# Designing an antibody Fv against a Thermococcus barophilus protein

The target is a polymerase nucleotidyl transferase domain-containing protein from Thermococcus barophilus.

Target sequence: MLEEVKRIILEESSKLGITVENVILFGSRARGNYRKDSDWDILIIVKEPLSRTEYRELWRRIYEKVELPADILIVSKKDFEKLKGLKGYVYYYASKEGVKI

Starting Fv, with heavy (HC) and light (LC) chains each numbered sequentially: VH: EVKLVESGGGLVQPGGSLSLSCAASGFTFNIRAMTWVRQPPGKALEWLALISNLTEEPTTEYSASVKGRFTISRDNSQSILYLQMNALRAEDSATYYCTRAHSGGGLPRYWGQGTTLTVSS VL: DIQMTQSPASLSVSVGETVTITCRATKNIYKLLAWYQQKQGRSPQLLVYAASRLADGVPSRFSGSGSGTQFSLRINSLQSEDFGNYYCQHFNSYPVTFGGGTKLEIK

Backbone model:
Amino acid sequence: MLEEVKRIILEESSKLGITVENVILFGSRARGNYRKDSDWDILIIVKEPLSRTEYRELWRRIYEKVELPADILIVSKKDFEKLKGLKGYVYYYASKEGVKI
Amino acid sequence: EVKLVESGGGLVQPGGSLSLSCAASGFTFNIRAMTWVRQPPGKALEWLALISNLTEEPTTEYSASVKGRFTISRDNSQSILYLQMNALRAEDSATYYCTRAHSGGGLPRYWGQGTTLTVSS
Amino acid sequence: DIQMTQSPASLSVSVGETVTITCRATKNIYKLLAWYQQKQGRSPQLLVYAASRLADGVPSRFSGSGSGTQFSLRINSLQSEDFGNYYCQHFNSYPVTFGGGTKLEIK
Repeated sequence: MLEEVKRIILEESSKLGITVENVILFGSRARGNYRKDSDWDILIIVKEPLSRTEYRELWRRIYEKVELPADILIVSKKDFEKLKGLKGYVYYYASKEGVKI
Repeated sequence: EVKLVESGGGLVQPGGSLSLSCAASGFTFNIRAMTWVRQPPGKALEWLALISNLTEEPTTEYSASVKGRFTISRDNSQSILYLQMNALRAEDSATYYCTRAHSGGGLPRYWGQGTTLTVSS
Repeated sequence: DIQMTQSPASLSVSVGETVTITCRATKNIYKLLAWYQQKQGRSPQLLVYAASRLADGVPSRFSGSGSGTQFSLRINSLQSEDFGNYYCQHFNSYPVTFGGGTKLEIK
């Protein structure tokens, strides 16, 4: 299941010329304390910052094709590294409890 | 479980102000986009506002019907969403729902029970 | 802004019947459309997301279809608990908008 999600992410990113550095599962699914109806919290780390248009297009393509209730966030490597140590940011939680997929 | 509890509704005169709040639990509040949706009695749902999950550079979006009069905000330390409503009109009378949206901001997935505002002279 | 036209505005049907509710967008929204059910006096509940995918716990008698500008919600073999209001909603761009609703009543 997560293998197919990663395949979709990589395929759609490649079609748009976007380089994916990592894909991280976080939240309750990564912690192992999820319910059947819990979201799949997915952070996509991309090499270069995306324009608003690039972000929306990649997000839409992935969202339409993924077969599970995913909550998808996309961040540049630079911003992830800058912010992952700061409580209150999603990147902090992804770095503390996240699992590469 | 995701839990959203709205409060602060009541009776207000036209031109008045009121602040709604929504206590959130059962998820990591900071990482979620949050929205307000309203429903006048016997009428359709109307999306009002969204606030993103970024605390330093929060992005907000508003429907044309409330832009300039309503302000969405959040307190990530307390997991509370707010809606400040000014210059209230009779057509603002509705049940107001707090919702948690997916990233990208559009889809109200989880809904509170609602709080009711009546604007009447 | 993208407008959503939902039809019919109301239906009066019997338990066991099959119904179809339609929703039309004024612009391409791809598959970025959801359906909600709202029973009297209750909050809306998500039924369908991404045009065709059932939310967890939604019975298989519900199905969504469509893409682009035309979308449908089908309810096969209607049950007594299915009566209420149904709303479509796009989430393609801001502002997001709901359809005007369909009231599904027992005949």

None of these binders has been made or assayed, so all structures and binding effects are predictions.

## Round 1

Problem: What does LC N92V, in CDR-L3, do to binding?

Solution: It is predicted to leave binding about the same, so the starting design remains the baseline. Valine keeps asparagine's hydrogen bond to target R56. That bond comes from the binder's backbone, which probably explains why the side chain matters little.

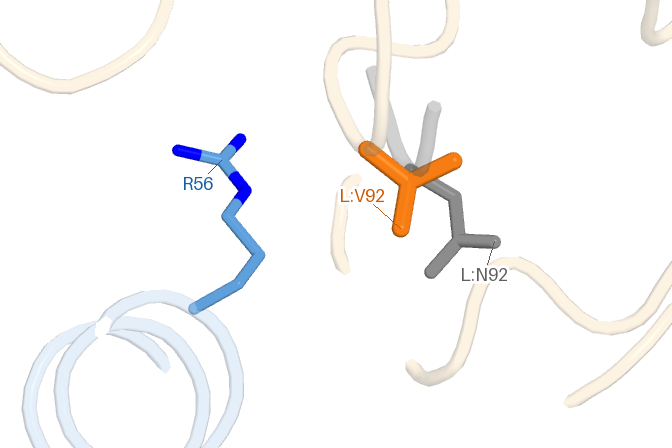
LC N92V beside target R56, with the old side chain gray, the new one orange and target residues blue. Here and below, any dashes link polar atoms that lie close in one sampled model; some don't hold up in repeat predictions, and the text doesn't count them.

## Round 2

Problem: How does HC E56D/S103K with LC L32I fare?

Solution: The combination is predicted to diminish binding and is dropped. In CDR-H2, D56 gains a salt bridge to target K82. In CDR-H3, K103 reaches target W59 and Y63 but gives up serine's side-chain hydrogen bond to D71 and its contact with L73. In CDR-L1, isoleucine loses leucine's contact with target W59. These losses may outweigh the gains.

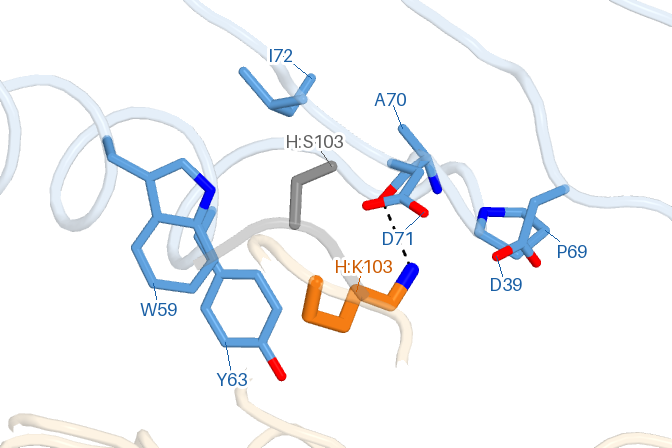
HC S103K among target W59, Y63, A70 and D71.

## Round 3

Problem: What follows from HC I31F with LC R53T/F91T?

Solution: This design is predicted to bind far more weakly and is discarded. It cannot be placed reliably on the target, so its contacts are unknown. In the baseline, HC I31 nestles against target F26, V90 and Y93, LC R53 hydrogen-bonds to the target backbone, and LC F91 rests on target W59 and Y63. Any of these changes could be responsible.

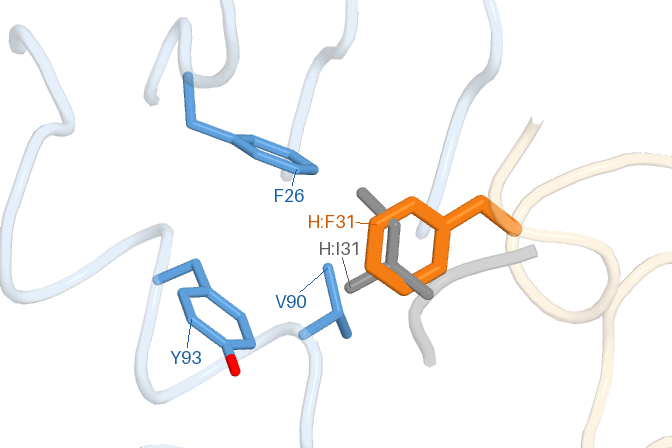
HC I31F with target F26, V90 and Y93.

## Round 4

Problem: What is the effect of HC N30Y with LC Y30P/L32V?

Solution: The set is predicted to impair binding, and the baseline stands. HC Y30 trades a hydrogen bond to target Y93 for contact with G88 and Y89. LC P30 only grazes target R60, where tyrosine lay against it, and LC V32 no longer reaches target W59 or Y63. Smaller side chains plausibly leave this helix poorly covered.

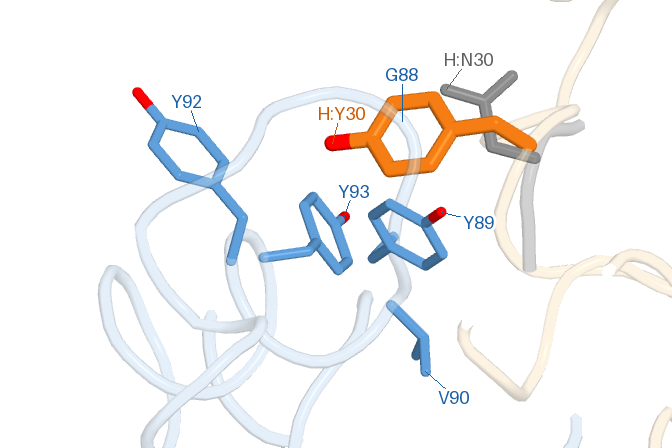
HC N30Y near target G88, Y89 and Y93.

## Round 5

Problem: How does binding respond to HC L54D with LC Y30K/L32F?

Solution: A much weaker interaction is predicted, so none is kept. The binder shifts on the target. LC F32 sits against target E64 through E67, away from leucine's site at W59, R60 and Y63, while LC K30 leaves target R60 for the E64 backbone. HC D54 meets target Y55, and HC R100 loses its salt bridge to target D39. Phenylalanine may be too bulky, though it is not tested alone.

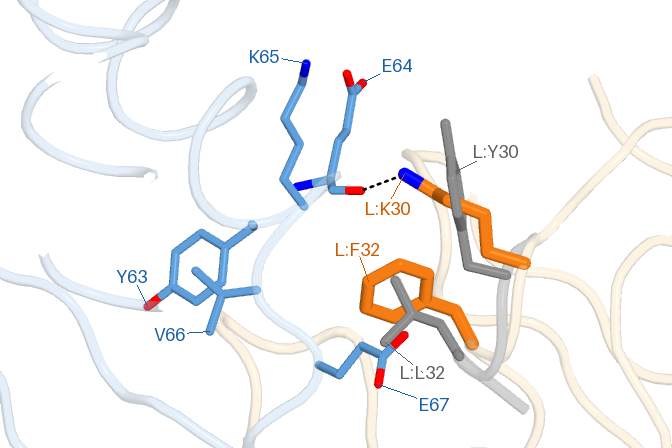
LC Y30K/L32F near target Y63 through E67, with the old binder overlaid on the new pose.

## Round 6

Problem: What does the framework mutation LC Y49L do?

Solution: It is predicted to improve binding and joins the baseline. Tyrosine lay against target P69, whereas leucine merely brushes Y63, so local contacts do not explain the gain. Farther away, HC N30 and N53 gain hydrogen bonds to the target backbone at K87 and G88, and HC I31 meets target Y89. Other bonds disappear, including HC R100's salt bridge to target D39.

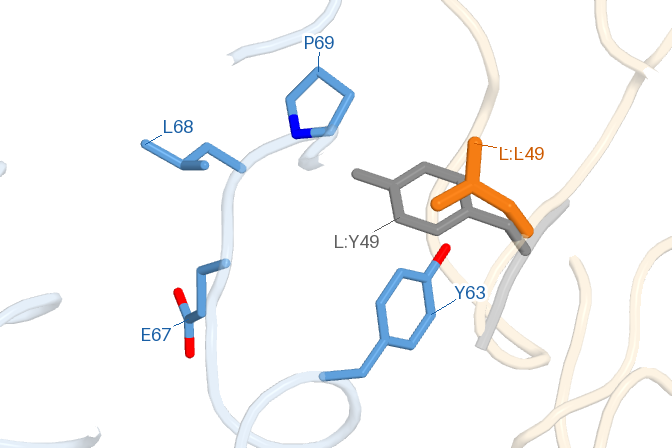
LC Y49L near target Y63 and P69.

## Round 7

Problem: What happens with HC G105W in CDR-H3?

Solution: The mutant is predicted to bind more weakly and is set aside. Tryptophan presses against target R56 and W59, which glycine hardly reached. However, HC S103 loses target L73, and HC G104 loses its backbone hydrogen bond to target D71. The large ring probably disturbs a loop that relies on glycine's small size and flexibility.

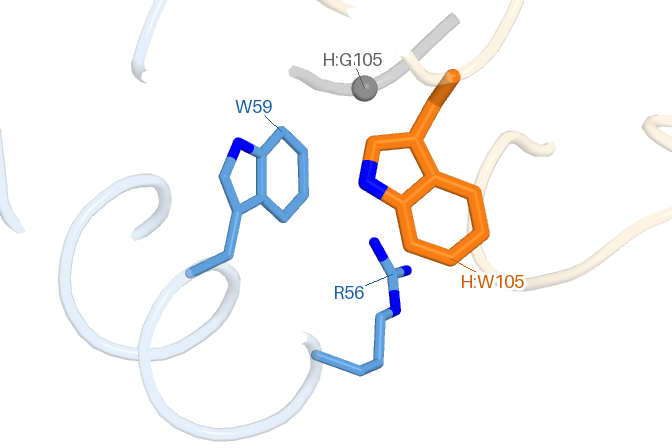
HC G105W beside target R56 and W59.

## Round 8

Problem: How does HC T28R with LC D56Y compare with the baseline?

Solution: The pair is predicted to boost binding, and both are carried forward. In CDR-H1, R28 keeps threonine's contact with target Y93 and adds a salt bridge to E97, despite the nearby positive charge of target R31. In CDR-L2, Y56 still lies against target K36 and D37, but without placing a negative charge beside D37. Either change could supply the gain.

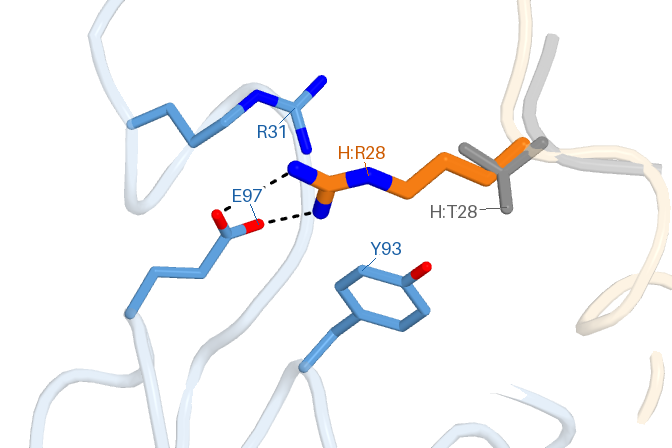
HC T28R with target R31, Y93 and E97.

## Round 9

Problem: What comes of HC H102N with LC Y56D/N92D?

Solution: These mutations are predicted to diminish binding and are not retained. HC N102 loses histidine's hydrogen bond to target D39 and its close fit against D39 and D71. LC D56 puts a negative charge back beside target D37. LC D92 forms a salt bridge with target R60, apparently too little to compensate.

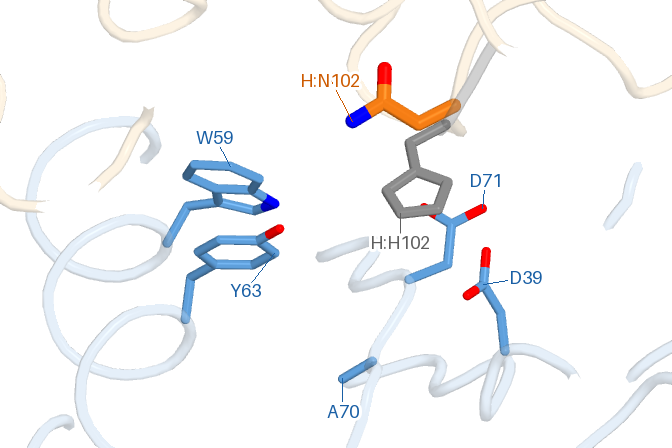
HC H102N near target D39, W59 and D71.

## Round 10

Problem: What does the reversion LC L49Y do?

Solution: Predicted binding is essentially unchanged, and leucine stays. Both side chains touch target P69 in this background. The benefit in round 6 therefore seems to depend on context, with no general preference for leucine.

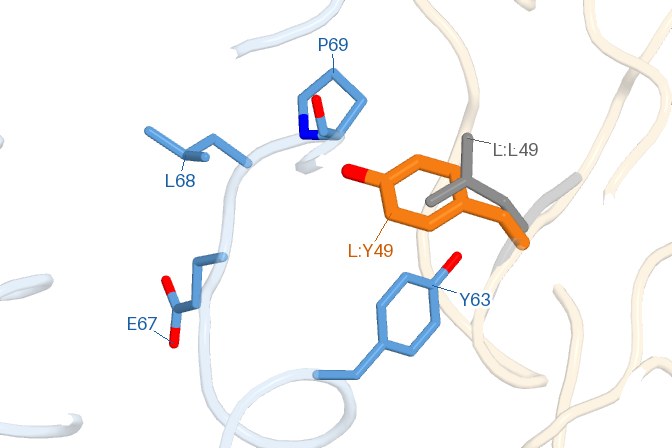
LC L49Y near target Y63 and P69.

## Round 11

Problem: How does HC N30H/L54E with LC F91N fare?

Solution: It is predicted to bind more weakly, leaving the baseline in place. HC H30 gains hydrogen bonds to target Y93 and the K87 backbone. But HC E54 abandons leucine's contact with target L73 and its backbone hydrogen bond to Y91, and LC N91 only skims target W59 and Y63. Polar side chains seem poorly suited to these hydrophobic patches.

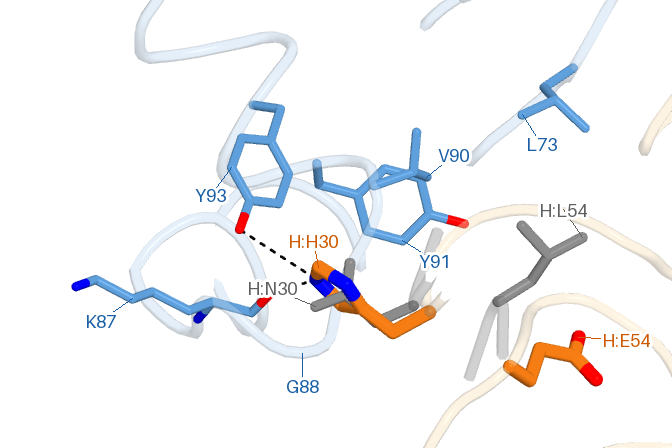
HC N30H/L54E with target L73, K87, Y91 and Y93.

## Round 12

Problem: What is the result of HC R32A with LC Y30R/F91Y?

Solution: The trio is predicted to impair binding severely and is dropped. Alanine erases HC R32's salt bridges to target D41 and D71, and LC Y91 keeps target W59 but loses Y63. LC R30 gains salt bridges to target E57 and E64, while approaching the like-charged R61. Leaving the aspartates without their arginine is a plausible cause, though it is not isolated.

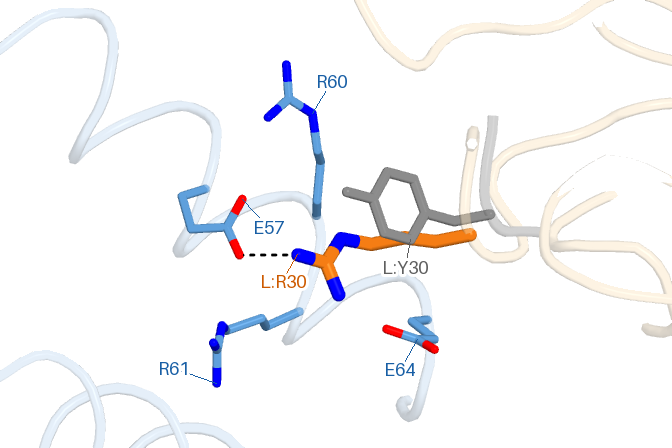
LC Y30R among target E57, R60, R61 and E64.

## Round 13

Problem: What does HC L54Y with LC L32P/F91R do?

Solution: Binding is predicted to be far weaker, so the baseline holds. HC Y54 preserves leucine's contacts with target L73 and Y91. LC P32 and R91 both stay against target W59 but lose Y63. Uncovering that aromatic ring points toward the LC mutations, and proline may also distort CDR-L1.

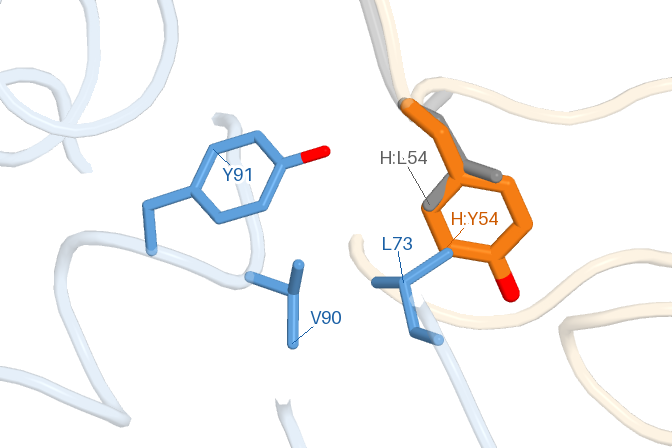
HC L54Y with target L73, V90 and Y91.

## Round 14

Problem: What does LC N92D do on its own?

Solution: It is predicted to bind about as tightly as the baseline and is not adopted. Salt bridges to target R56 and R60 replace a hydrogen bond to R60. The cost of stripping water from charged groups may cancel their attraction. This result suggests that round 9's loss came from its other mutations.

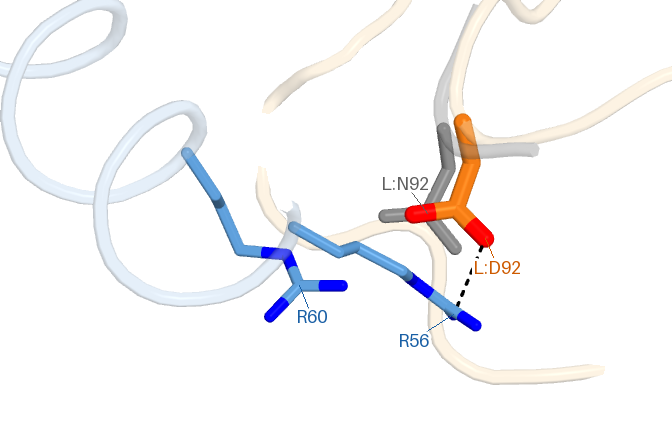
LC N92D with target R56 and R60.

## Round 15

Problem: How does HC N30Q affect binding?

Solution: No appreciable change is predicted, and asparagine remains. The longer glutamine keeps the contact with target G88 and adds a hydrogen bond to Y93. That bond may simply replace one that Y93 could make with water.

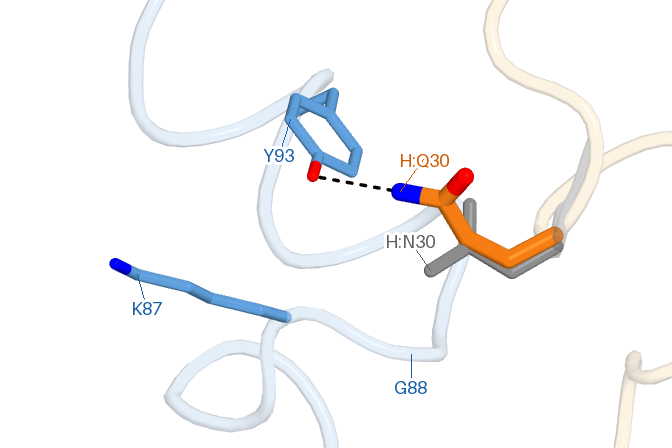
HC N30Q near target K87, G88 and Y93.

## Round 16

Problem: What follows from HC N30G/E56P/H102Y?

Solution: The design is predicted to bind more tightly and becomes the baseline. HC P56 gives up glutamate's salt bridge to target K82 but extends its hydrophobic contact from L83 to L86 and Y89. HC Y102 keeps histidine's hydrogen bond to target D39 and lays a larger ring against D39 and D71. HC G30 largely withdraws from target G88. Better packing may explain the gain, but no single mutation can be credited.

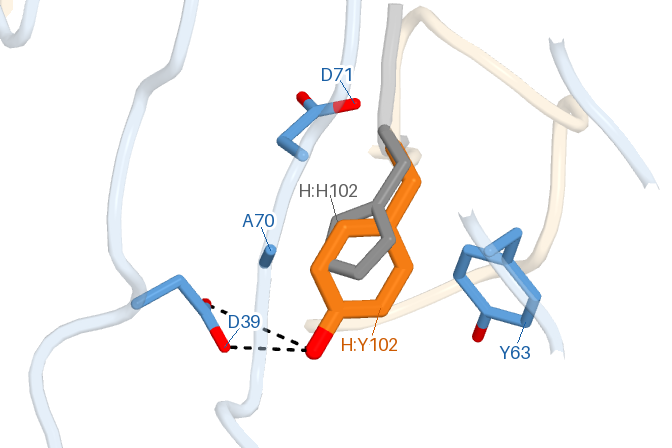
HC H102Y with target D39, Y63, A70 and D71.

## Round 17

Problem: How does HC N53W/G105E with LC R53M fare?

Solution: It is predicted to diminish binding sharply and is discarded. HC W53 leaves target Y89 for L73, apparently displacing HC L54, which loses target L73 and Y91. LC M53 lies along target E67 through P69 but cannot make arginine's hydrogen bonds to the Y63 and V66 backbone. HC E105's new salt bridge to target R56 does not rescue the design.

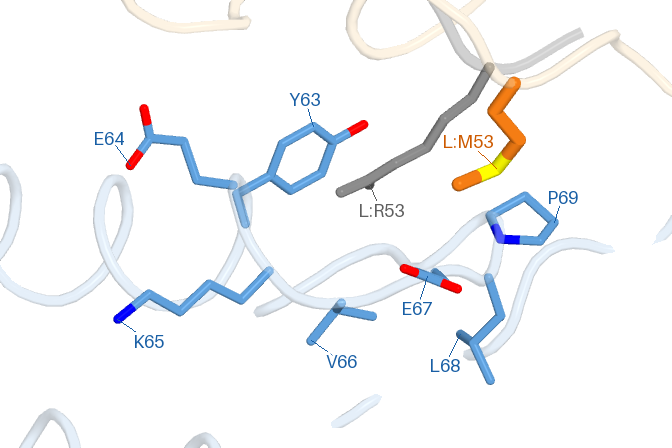
LC R53M beside target Y63 through P69.

## The final design

The best design comes from round 16 and carries HC T28R/N30G/E56P/H102Y with LC Y49L/D56Y. It is predicted to bind far more tightly than the starting Fv, with a confidently modelled interface.

Final sequence: VH: EVKLVESGGGLVQPGGSLSLSCAASGFRFGIRAMTWVRQPPGKALEWLALISNLTPEPTTEYSASVKGRFTISRDNSQSILYLQMNALRAEDSATYYCTRAYSGGGLPRYWGQGTTLTVSS VL: DIQMTQSPASLSVSVGETVTITCRATKNIYKLLAWYQQKQGRSPQLLVLAASRLAYGVPSRFSGSGSGTQFSLRINSLQSEDFGNYYCQHFNSYPVTFGGGTKLEIK

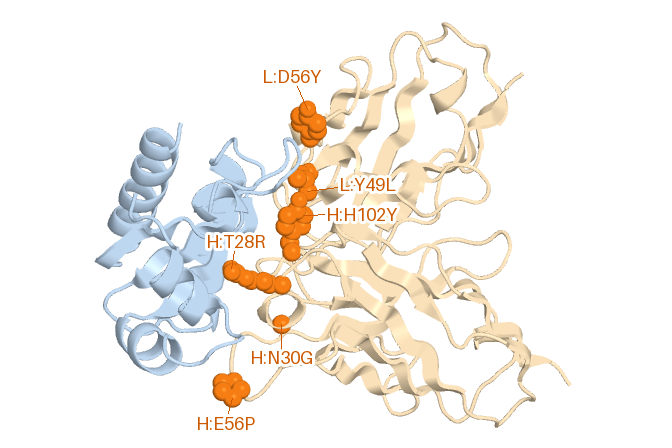
The final complex, with the target pale blue, the binder pale orange and side chains that differ from the start as orange spheres.

## What this target wants

At the target's acidic patch of D37, D39, D41 and D71, the predictions favor arginines at HC 32 and 109, a hydrogen-bonding ring at HC 102, and small residues at HC 103 through 105. Uncharged tyrosine at LC 56 and arginine at HC 28, which pairs with target E97, are favored together.

On the target helix bearing W59, R60 and Y63, the favored set is LC Y30, L32 and F91, with LC R53 bonding to the adjacent target backbone. Around target L73, L83, L86, Y89, V90 and Y93, it is the hydrophobic HC I31, L54 and P56. Many of these preferences come from combined mutations and remain inferences.

The predictions argue against tryptophan at HC 105 and, less directly, against uncovering target Y63, acids at HC 54 or LC 56, and bulk at HC 53. LC 49, LC 92 and HC 30 tolerate some variation, and an extra salt bridge or hydrogen bond alone need not improve predicted binding.